Redesigning a Minibinder Against CheW

The target is CheW from Cyanophyceae, or possibly one domain of it: MIGAKAIDTETMVATPGAFDVQECFAIRVGENVRLALPADLVREVAQIPPGEVCPLPGVPAALLGVVNRTGQLCWVLDLGAFLGLTGVASEAQQLLTTILVTTGNRRLALVVTALEGIFTADQPQVVPLPQQLQQRYRELFQGLVYRRGEALALLLPETVLAHLE

The starting binder has 72 residues: PIVVVLFLALLGIDPEKNIDKDLASAFIEEYEAISDDEIIATAISNGTKYTLIFKKNKDGKWVLKIEKEKLN

Computed backbone of the complex, before any changes:
């Protein structure tokens, strides 16, 4: 590659910097569902006793309630139940594993089965799906990212909140 | 490629109640939407080919039928 000229040319024509290298948390829901969360949206990972969650009447079952985190209320969402799976909180557990994310001015604690690590992901890949599935998938996920050759669906917390309302 | 468990979850089918571990970790190899109410998909795991037949019942819920074939 030739000096500044080649760098300028590569910037204009080829877009190697179109890599959207993104740190993601790898998470698991149930035994086999693996998702990714953008790390820049994650504020905290915490173990929360279920008794600290204050239930809300008249909300979807996946929304377990609210919890006070350092003087601020967070919505607590069971990510398994939200996806139509067995709820994570319905397992016999003493503590809920939660990942606190923020989107806009809202705080959301996602209940997951496990945090499996942090990894760097390339640009999400579009998934071809049957028409019957495309809308739900596109509303919830940005695409697939890969960790050690394993595909994880990249979850968008802001669209999760939109589906609760 | 999409994993079988996510494919099922998007159809509202609980993988832990409907499939075994070998199938749960597999990828959808191909699929075909036969109609608005029927999808057929295939997956391969541990030398077994799975044909996943999804049909929407009268209540609008998807039901899964699985056929297996050992590969040589």
């Amino acid at each position: 590659m030739i000096g500044a000229k080649a760098i300028d040319t590569e910037t204009m024509v080829a877009t190697p910097g179109a890599f959207d290298v993104q740190e993601c948390f790898a998470i698991r829901v149930g035994e086999n569902v693996r998702l990714a969360l953008p790390a820049d949206l994650v504020r905290e990972v915490a173990q929360i006793p279920p008794g600290e969650v204050c239930p809300l009447p008249g909300v979807p079952a996946a929304l377990l309630g609210v919890v006070n985190r350092t003087g601020q209320l967070c919505w607590v969402l069971d990510l398994g139940a939200f996806l139509g799976l067995t709820g994570v909180a319905s397992e016999a557990q003493q503590l809920l594993t939660t990942i606190l994310v923020t989107t806009g001015n809202r705080r959301l604690a996602l209940v997951v089965t496990a945090l499996e690590g942090i990894f760097t992901a390339d640009q999400p890949q579009v998934v071809p799906l049957p028409q019957q599935l495309q809308q739900r998938y596109r509303e919830l996920f940005q695409g697939l990212v890969y960790r050690r050759g394993e595909a994880l669906a990249l979850l968008l917390p802001e669209t999760v909140l939109a589906h609760l309302e | 490629p999409i994993v079988v468990v996510l494919f099922l979850a998007l159809l509202g089918i609980d993988p832990e109640k409907n499939i075994d571990k070998d199938l749960a970790s597999a990828f959808i190899e191909e699929y075909e939407a036969i109609s608005d109410d029927e999808i057929i998909a295939t997956a391969i795991s541990n030398g077994t080919k799975y044909t996943l037949i999804f049909k929407k019942n009268k209540d609008g819920k998807w039901v899964l039928k699985i056929e297996k074939e050992k590969l040589n």

The binder initially rests its first helix on a largely nonpolar patch formed by the target's Val33, Leu85, Leu129, Leu133, Tyr137 and Phe141, while its strands meet the target's Pro130 and Gln132. Polar and charged target residues, including Glu31, Thr86 and Glu150, lie around the patch. All structures here are computed, and every effect comes from comparing predicted interfaces rather than from measurement. Each variant makes one or more substitutions in the running best, which at first is the starting binder.

Variant 1. Valine 3, in the binder's opening loop, changes to threonine. The valine has no consistent contact with the target. With threonine in place, the binder is predicted to outbind the running best. Thr3 only grazes target Glu150, but the pose shifts: binder Leu6 trades target Phe141 for Leu152, Ala9 reaches target Val33, and Asp14 reaches target Leu85, while Phe7 leaves target Leu129 and Pro130. A hydroxyl may suit this polar edge, though the gain could owe more to the repositioning. Thr3 is carried forward.

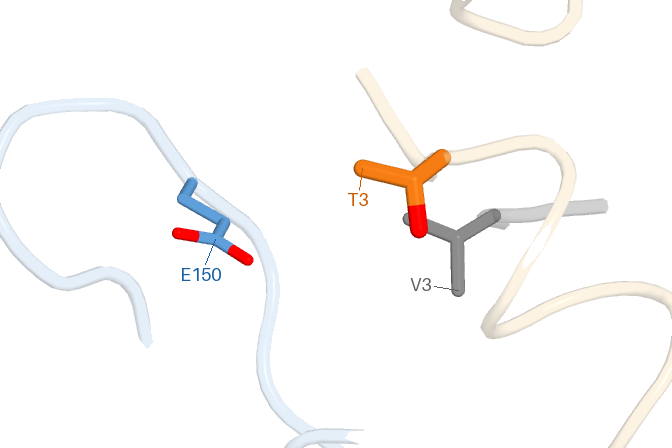
Valine 3 to threonine beside target Glu150, with the old side chain in gray, the new one in orange and the target's residues in blue. Dashes in these pictures mark polar contacts in a single prediction; the description keeps to bonds found in a majority of the models.

Variant 2. Valine 5 changes to glutamate, leucine 6 to phenylalanine, isoleucine 13 to glutamate and glutamate 16 to aspartate. In the first helix, Val5 packs against target Asn32 and Val33, and Leu6 against target Ala151 and Leu152. In the following loop, Ile13 brushes target Leu85, and Glu16 hydrogen bonds to the backbone of target Glu31 despite their like charges. If these substitutions are introduced, binding is expected to weaken greatly. The model cannot place the variant with confidence. New charges beside nonpolar surface and a bulkier ring are both plausible causes, but cannot be separated. The set is discarded.

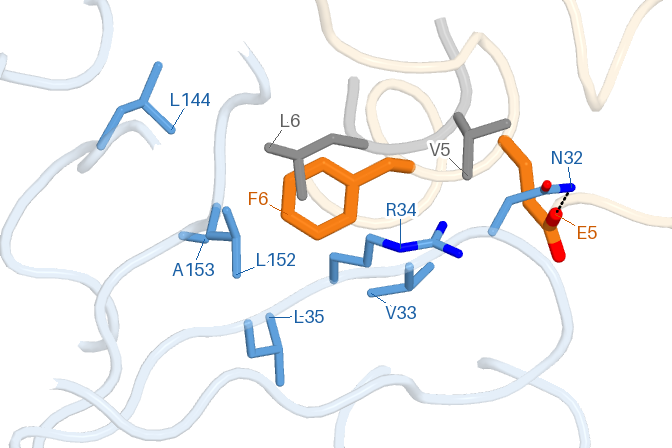
Leucine 6 to phenylalanine and valine 5 to glutamate, with target Asn32, Val33, Leu152 and Ala153.

Variant 3. Alanine 9, which touches target Val33 from the first helix, changes to asparagine. The mutant is predicted to bind far less avidly than the running best, and no reliable pose emerges. An amide in this nonpolar spot would probably give up water without finding a hydrogen-bonding partner. Ala9 stays.

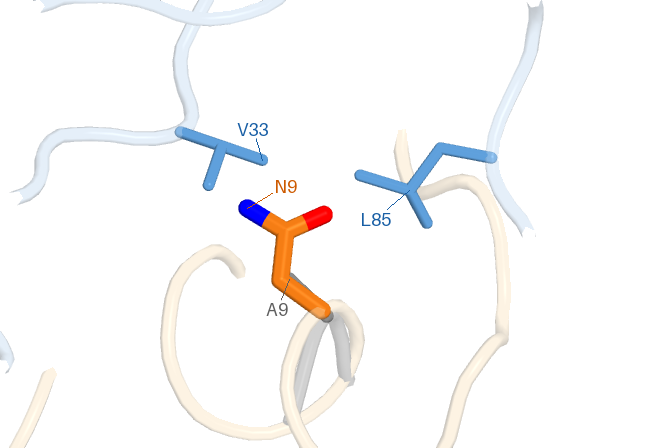
Alanine 9 to asparagine, laid onto the earlier design's pose, with target Val33 and Leu85.

Variant 4. Serine 45, on the binder's second strand and without steady target contact, changes to valine. Versus the running best, this variant is predicted to be about as good a binder. Val45 also stays clear of the target, which probably explains the indifference. Elsewhere, binder Glu16 gains target Gly30 and Leu10 loses target Leu133. The substitution is not adopted.

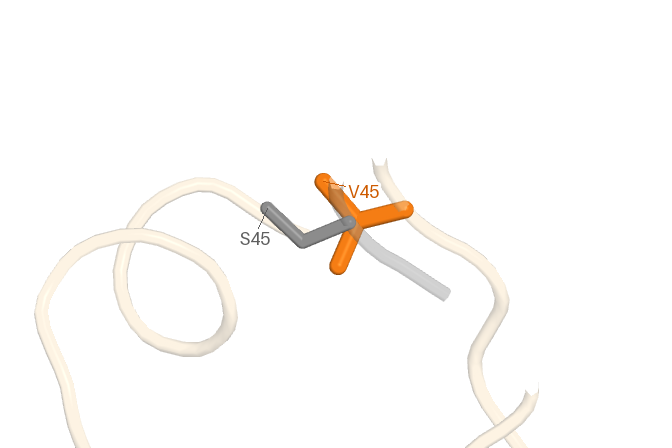
Serine 45 to valine, with no target residue close enough to be drawn.

Variant 5. Aspartate 14 changes to leucine. From the loop after the first helix, the aspartate packs against target Leu85 and hydrogen bonds to both the backbone and side chain of target Thr86. With leucine in place, the modelled binder falls far short of the running best, and its position becomes uncertain. A leucine side chain cannot make these hydrogen bonds, and it may also favor a different loop shape. Asp14 is retained.

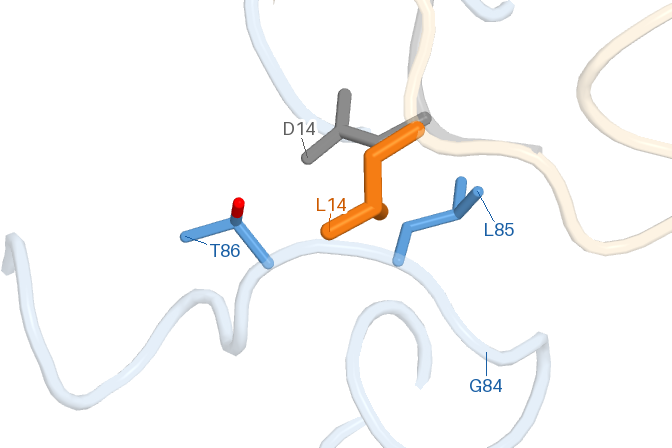
Aspartate 14 to leucine, laid onto the earlier design's pose, with target Gly84, Leu85 and Thr86.

Variant 6. Isoleucine 2 changes to methionine, leucine 6 to phenylalanine, phenylalanine 7 to isoleucine and lysine 17 to serine. The loop residues Ile2 and Lys17 lightly touch target Ala151 and Thr86, respectively. In the helix, Leu6 lies against target Ala151 and Leu152, and Phe7 against target Leu133. With all four introduced, predicted binding weakens sharply, and there is no dependable pose. Phe6 is shared with variant 2, suggesting that a ring crowds the target's strand, but it is never tested alone. None is kept.

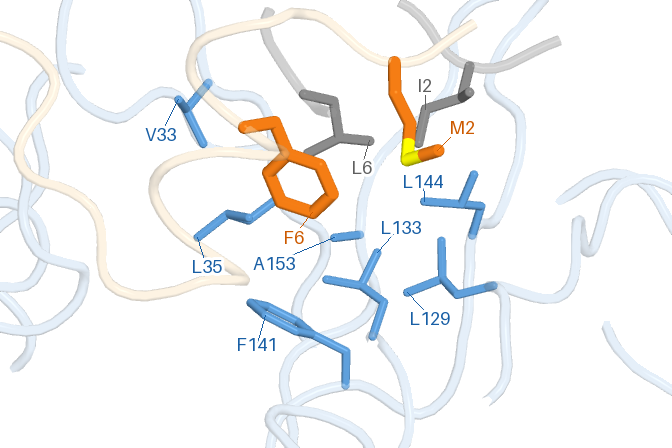
Leucine 6 to phenylalanine and isoleucine 2 to methionine, with target residues including Leu129, Phe141, Leu144 and Ala153.

Variant 7. Proline 15, a loop residue resting on target Val33, changes to valine. The mutant is expected to bind much less avidly than the running best, and the model finds no convincing placement. Since valine is also nonpolar and similar in size, the likely loss is proline's constraint on the backbone, which may hold the loop against the target. Pro15 remains.

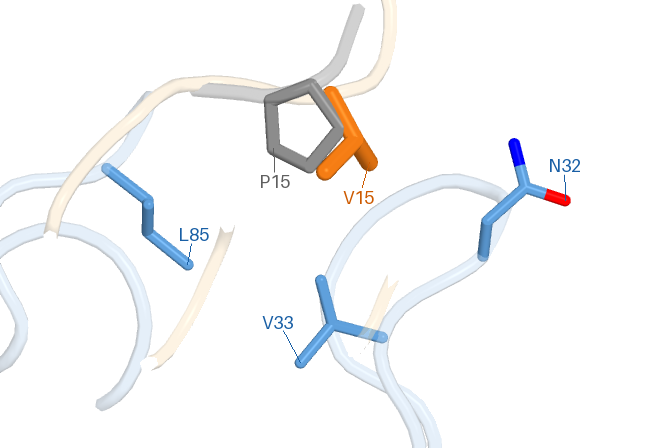
Proline 15 to valine, with target Asn32, Val33 and Leu85.

Variant 8. Leucine 11, which packs against target Leu133 from the end of the first helix, changes to glutamine. Versus the running best, this variant is predicted to be much the weaker binder. Its pose is unresolved. A polar amide is presumably a poor replacement in a contact between two leucines, and Leu11 stays.

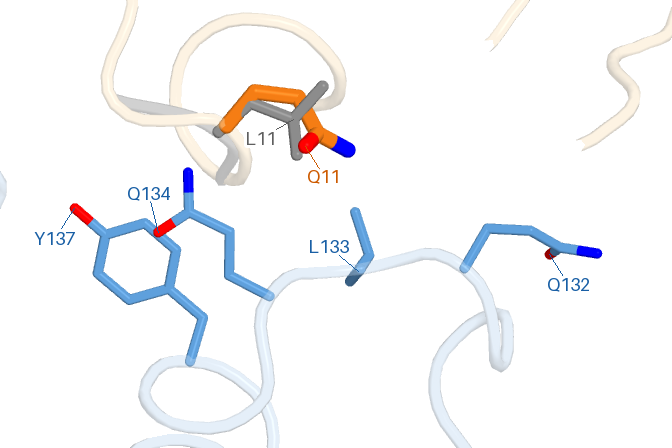
Leucine 11 to glutamine, with target Gln132, Leu133, Gln134 and Tyr137.

Variant 9. Alanine 9, the helix residue against target Val33, changes to isoleucine. With this substitution in place, the binder is predicted to underperform the running best badly, with no trustworthy pose. Nonpolar character alone is evidently not enough here. Isoleucine branches at its beta carbon, placing bulk close to the helix backbone where there may be little room. It is not kept.

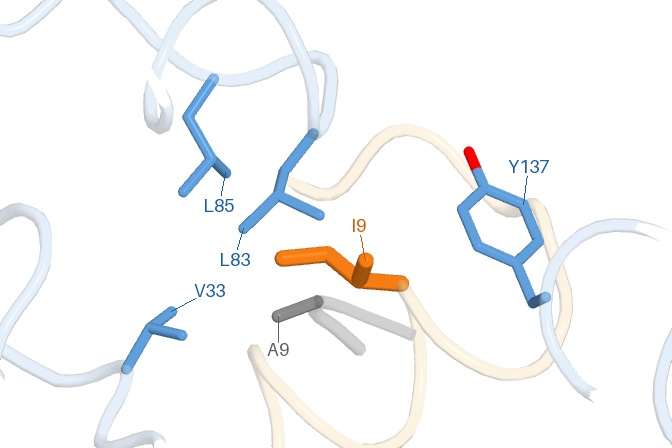
Alanine 9 to isoleucine, with target Val33, Leu83, Leu85 and Tyr137.

Variant 10. Phenylalanine 7 changes to leucine, isoleucine 13 to phenylalanine, aspartate 14 to proline and tyrosine 31 to arginine. Phe7 touches target Leu133, Ile13 skims target Leu85, Asp14 contacts target Leu85 and Thr86, and Tyr31, on the first strand, packs against target Pro130. If these changes are made, computed binding weakens greatly, and the complex cannot be modelled with confidence. Removing Asp14 is a reasonable suspect, given variant 5, but the other three may contribute. All are dropped.

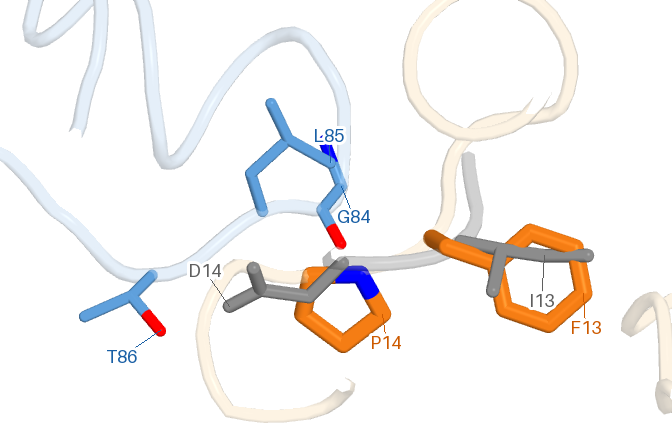
Aspartate 14 to proline and isoleucine 13 to phenylalanine, laid onto the earlier design's pose, with target Gly84, Leu85 and Thr86.

Variant 11. Phenylalanine 7, in the first helix against target Leu133, changes to methionine. The mutant is predicted to bind much as the running best does. Met7 keeps the same contact, suggesting that this position needs nonpolar surface but not necessarily an aromatic ring. The running best is unchanged.

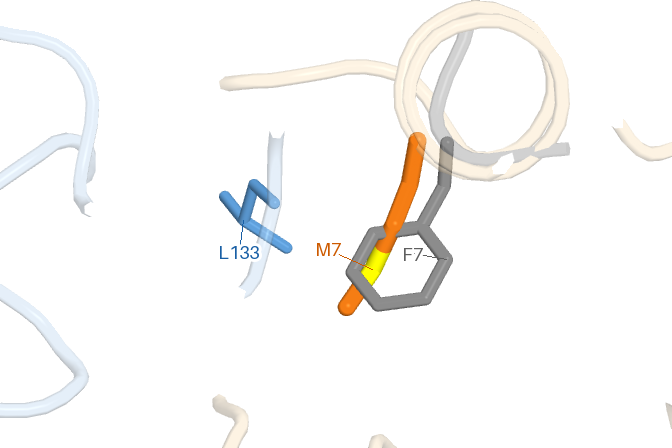
Phenylalanine 7 to methionine, with target Leu133.

Variant 12. Phenylalanine 7 changes to isoleucine, alanine 9 to leucine, phenylalanine 27 to tyrosine and serine 45 to valine. Phe7 touches target Leu133 and Ala9 touches target Val33, while Phe27, in a loop, and Ser45 make no lasting contact. Versus the running best, this variant is predicted to be the stronger binder. Ile7 holds on to target Leu133, Leu9 spans target Val33 and Phe141, and Tyr27 packs against and hydrogen bonds to target Glu150. Val45 remains out of contact. Binder Pro1 and Leu10 also gain target Gly149 and Leu129, while Leu6 and Ile39 lose target Leu152 and Gln132. Leucine branches farther from the backbone than isoleucine and may fill position 9 more comfortably, and tyrosine supplies a hydroxyl that phenylalanine lacks. Neither can be credited individually, and all four substitutions are carried forward.

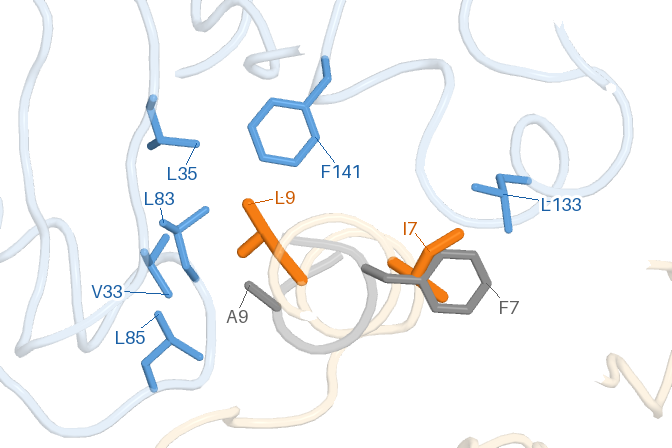
Alanine 9 to leucine and phenylalanine 7 to isoleucine, with target Val33, Leu85, Leu133 and Phe141.

Variant 13. Glutamate 30, on the first strand with no regular target contact, changes to tyrosine. With tyrosine in place, the modelled binder roughly matches the running best. The ring finds no steady partner either, so the position seems to contribute little to the interface. Glu30 stays.

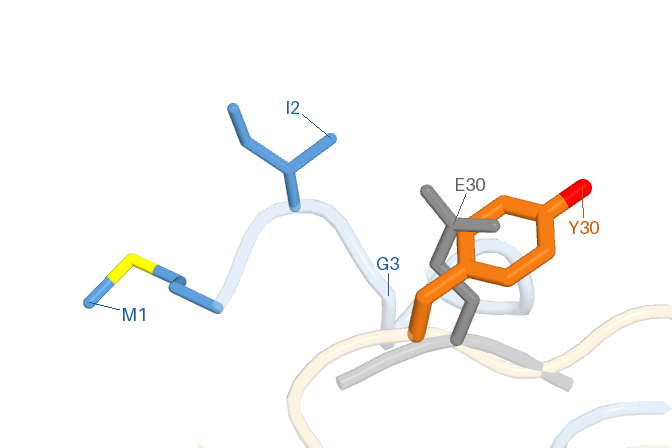
Glutamate 30 to tyrosine, with target Met1, Ile2 and Gly3.

Variant 14. Glycine 12, just past the first helix and in faint contact with target Tyr137, changes to phenylalanine. If this substitution is introduced, binding is expected to weaken severely. No pose is well supported. Glycine often ends a helix with backbone angles that other residues adopt poorly, and a large ring might also collide with the target. Gly12 is retained.

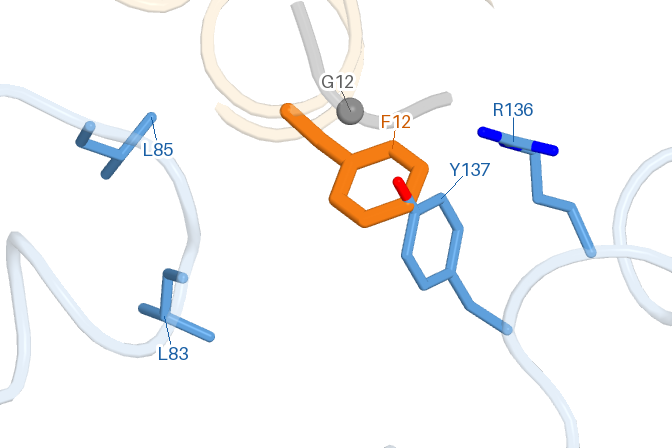
Glycine 12 to phenylalanine, laid onto the earlier design's pose, with target Leu83, Leu85, Arg136 and Tyr137.

Variant 15. Leucine 11, still packed against target Leu133, changes to asparagine. The mutant is predicted to bind far less avidly than the running best. Asn11 merely brushes target Gln132, Leu133 and Gln134. Binder Ile7 also loses target Leu133, and Leu9 exchanges target Phe141 for Leu85. Together with variant 8, this suggests that a nonpolar side chain at position 11 helps seat the whole helix. Leu11 again stays.

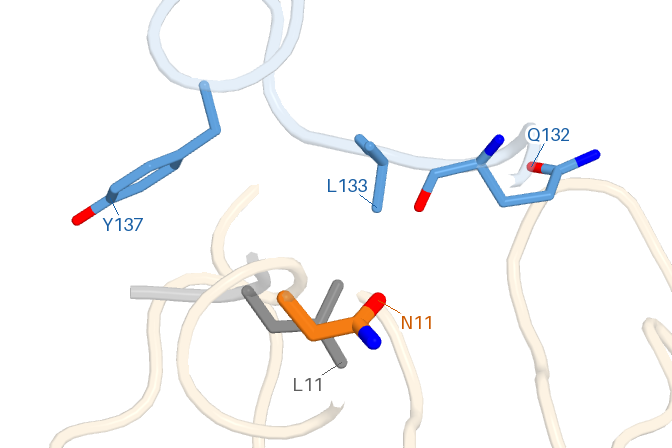
Leucine 11 to asparagine, with target Gln132, Leu133 and Tyr137.

Variant 16. Valine 5, which meets target Asn32 and Val33 from the first helix, changes to alanine. Versus the running best, this variant is predicted to be by far the stronger binder. Ala5 touches only Asn32, but binder Leu6 moves from target Ala151 onto Leu152 and Ala153, and binder Ile2 takes up Ala151. Binder Thr3 and Glu16 lose target Glu150 and Gly30, respectively. The smaller side chain probably lets the helix settle against the target's strand, and alanine also favors helix formation more than valine does. Ala5 is carried forward.

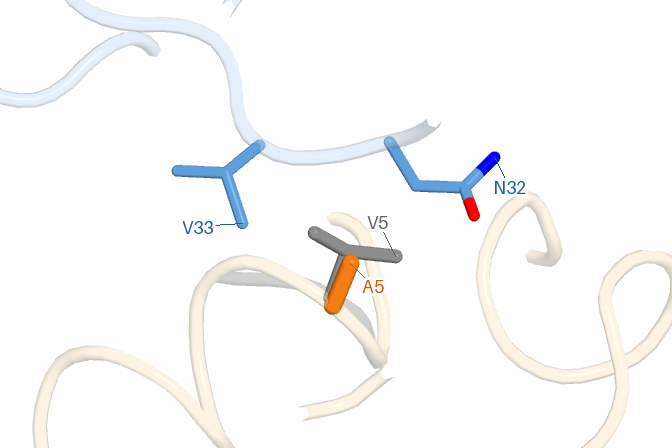
Valine 5 to alanine, with target Asn32 and Val33.

Variant 17. Alanine 33, on the binder's first strand against target Gln132, changes to proline. With proline in place, the binder is predicted to be about level with the running best. Pro33 preserves the packing, and a hydrogen bond to Gln132 from the backbone of binder Ser35 replaces one from binder Asp36. The exchange appears roughly even, and Ala33 remains.

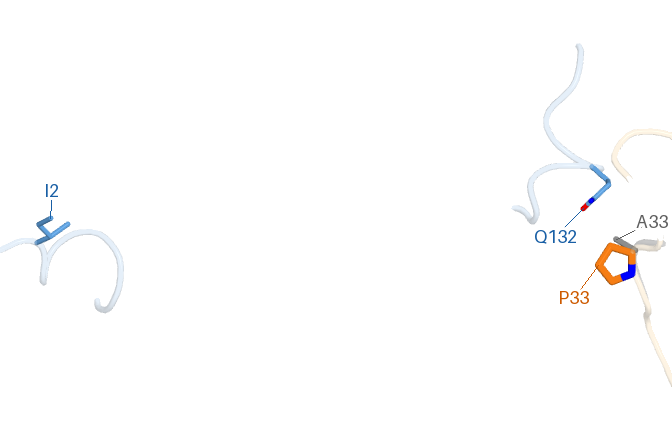
Alanine 33 to proline, with target Ile2 and Gln132.

Variant 18. Leucine 9 changes to methionine, leucine 11 to phenylalanine, aspartate 14 to glutamate and isoleucine 39 to tryptophan. Leu9 now touches target Val33 and Leu85, and Leu11 touches target Leu133. Asp14 packs on target Leu85 without its earlier hydrogen bonds, and Ile39, on the second strand, meets target Gln132. If these substitutions are introduced, binding is predicted to weaken. All four positions keep their partners, Met9 adds target Tyr137 and Phe141, and Glu14 hydrogen bonds to target Thr86. However, binder Leu6, Ile7 and Pro15 lose target Ala153, Leu133 and Val33, respectively. The larger side chains may unseat their neighbors, but the contacts do not single out a cause. The set is discarded.

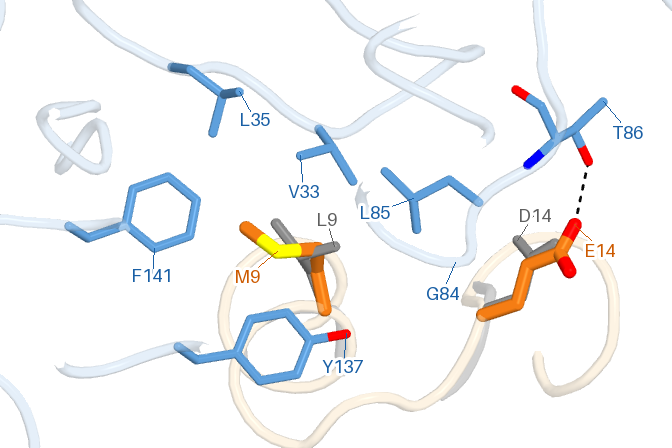
Leucine 9 to methionine and aspartate 14 to glutamate, with target Val33, Leu85, Thr86, Tyr137 and Phe141.

Variant 19. Leucine 9, lying against target Val33 and Leu85, changes to tyrosine. The mutant is expected to bind much less avidly than the running best. Tyr9 keeps both partners, adds target Leu83, Tyr137 and Phe141, and hydrogen bonds to the Leu83 backbone. Yet binder Leu6 loses target Ala153, Leu10 loses target Leu129, and Asp14 loses target Leu85. The ring probably wedges the helix out of position, so that one residue gains contacts at the expense of the rest. Leu9 is retained.

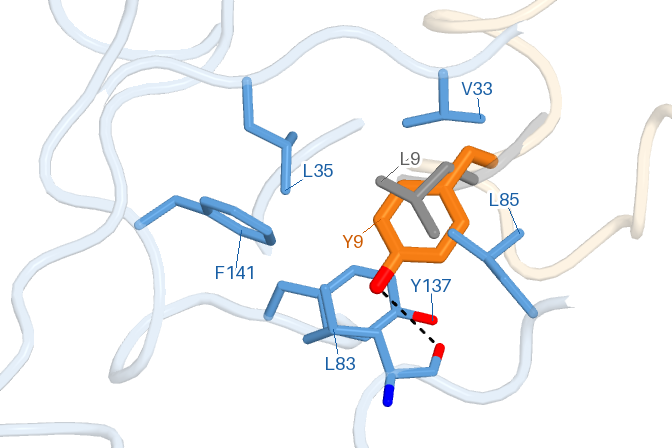
Leucine 9 to tyrosine, with target Val33, Leu83, Leu85, Tyr137 and Phe141.

The best design overall is variant 16, which carries Thr3, Ala5, Ile7, Leu9, Tyr27 and Val45. Its interface is modelled with confidence, and it is predicted to bind far better than the starting binder.

Its sequence is: PITVALILLLLGIDPEKNIDKDLASAYIEEYEAISDDEIIATAIVNGTKYTLIFKKNKDGKWVLKIEKEKLN

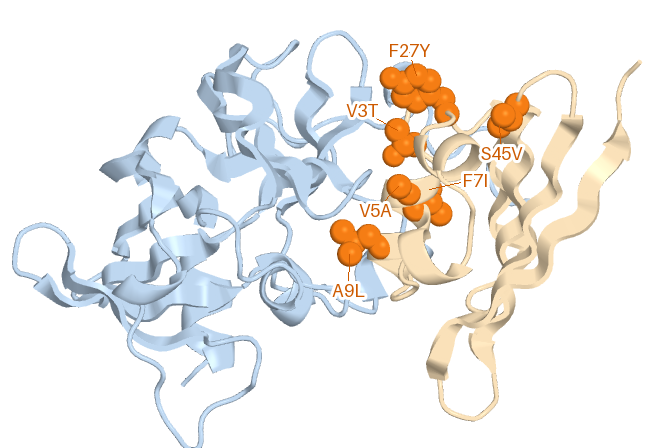
The whole final complex, with the target in pale blue, the binder in pale orange and the side chains that differ from the start as orange spheres.

Against this target, the predictions favor a closely fitted, nonpolar first helix. Binder Leu6 lies on target Leu152 and Ala153, Leu9 on target Val33 and Leu85, and Leu10 on target Leu129, Leu133 and Phe141, while Ile7 and Leu11 also cover Leu133. Position 5 does best with a small alanine beside target Asn32. Position 7 accepts several nonpolar side chains, whereas position 9 is selective, accommodating alanine or leucine.

In the following loop, the predictions favor keeping binder Gly12, Asp14 and Pro15. At the rim, the best design uses polar groups, with hydrogen bonds from binder Glu16 to the backbone of target Glu31, Tyr27 to target Glu150, Asp36 to target Gln132 and Lys56 to target Gln135, though their individual worth is untested. Changes at binder positions 30, 33 and 45 make little computed difference.

The predictions disfavor amides at binder positions 9 and 11, isoleucine or tyrosine at 9, a ring at 12, leucine at 14, valine at 15 and, less certainly, phenylalanine at 6. Above all, they argue against added bulk that wins contacts for one side chain while displacing its neighbors.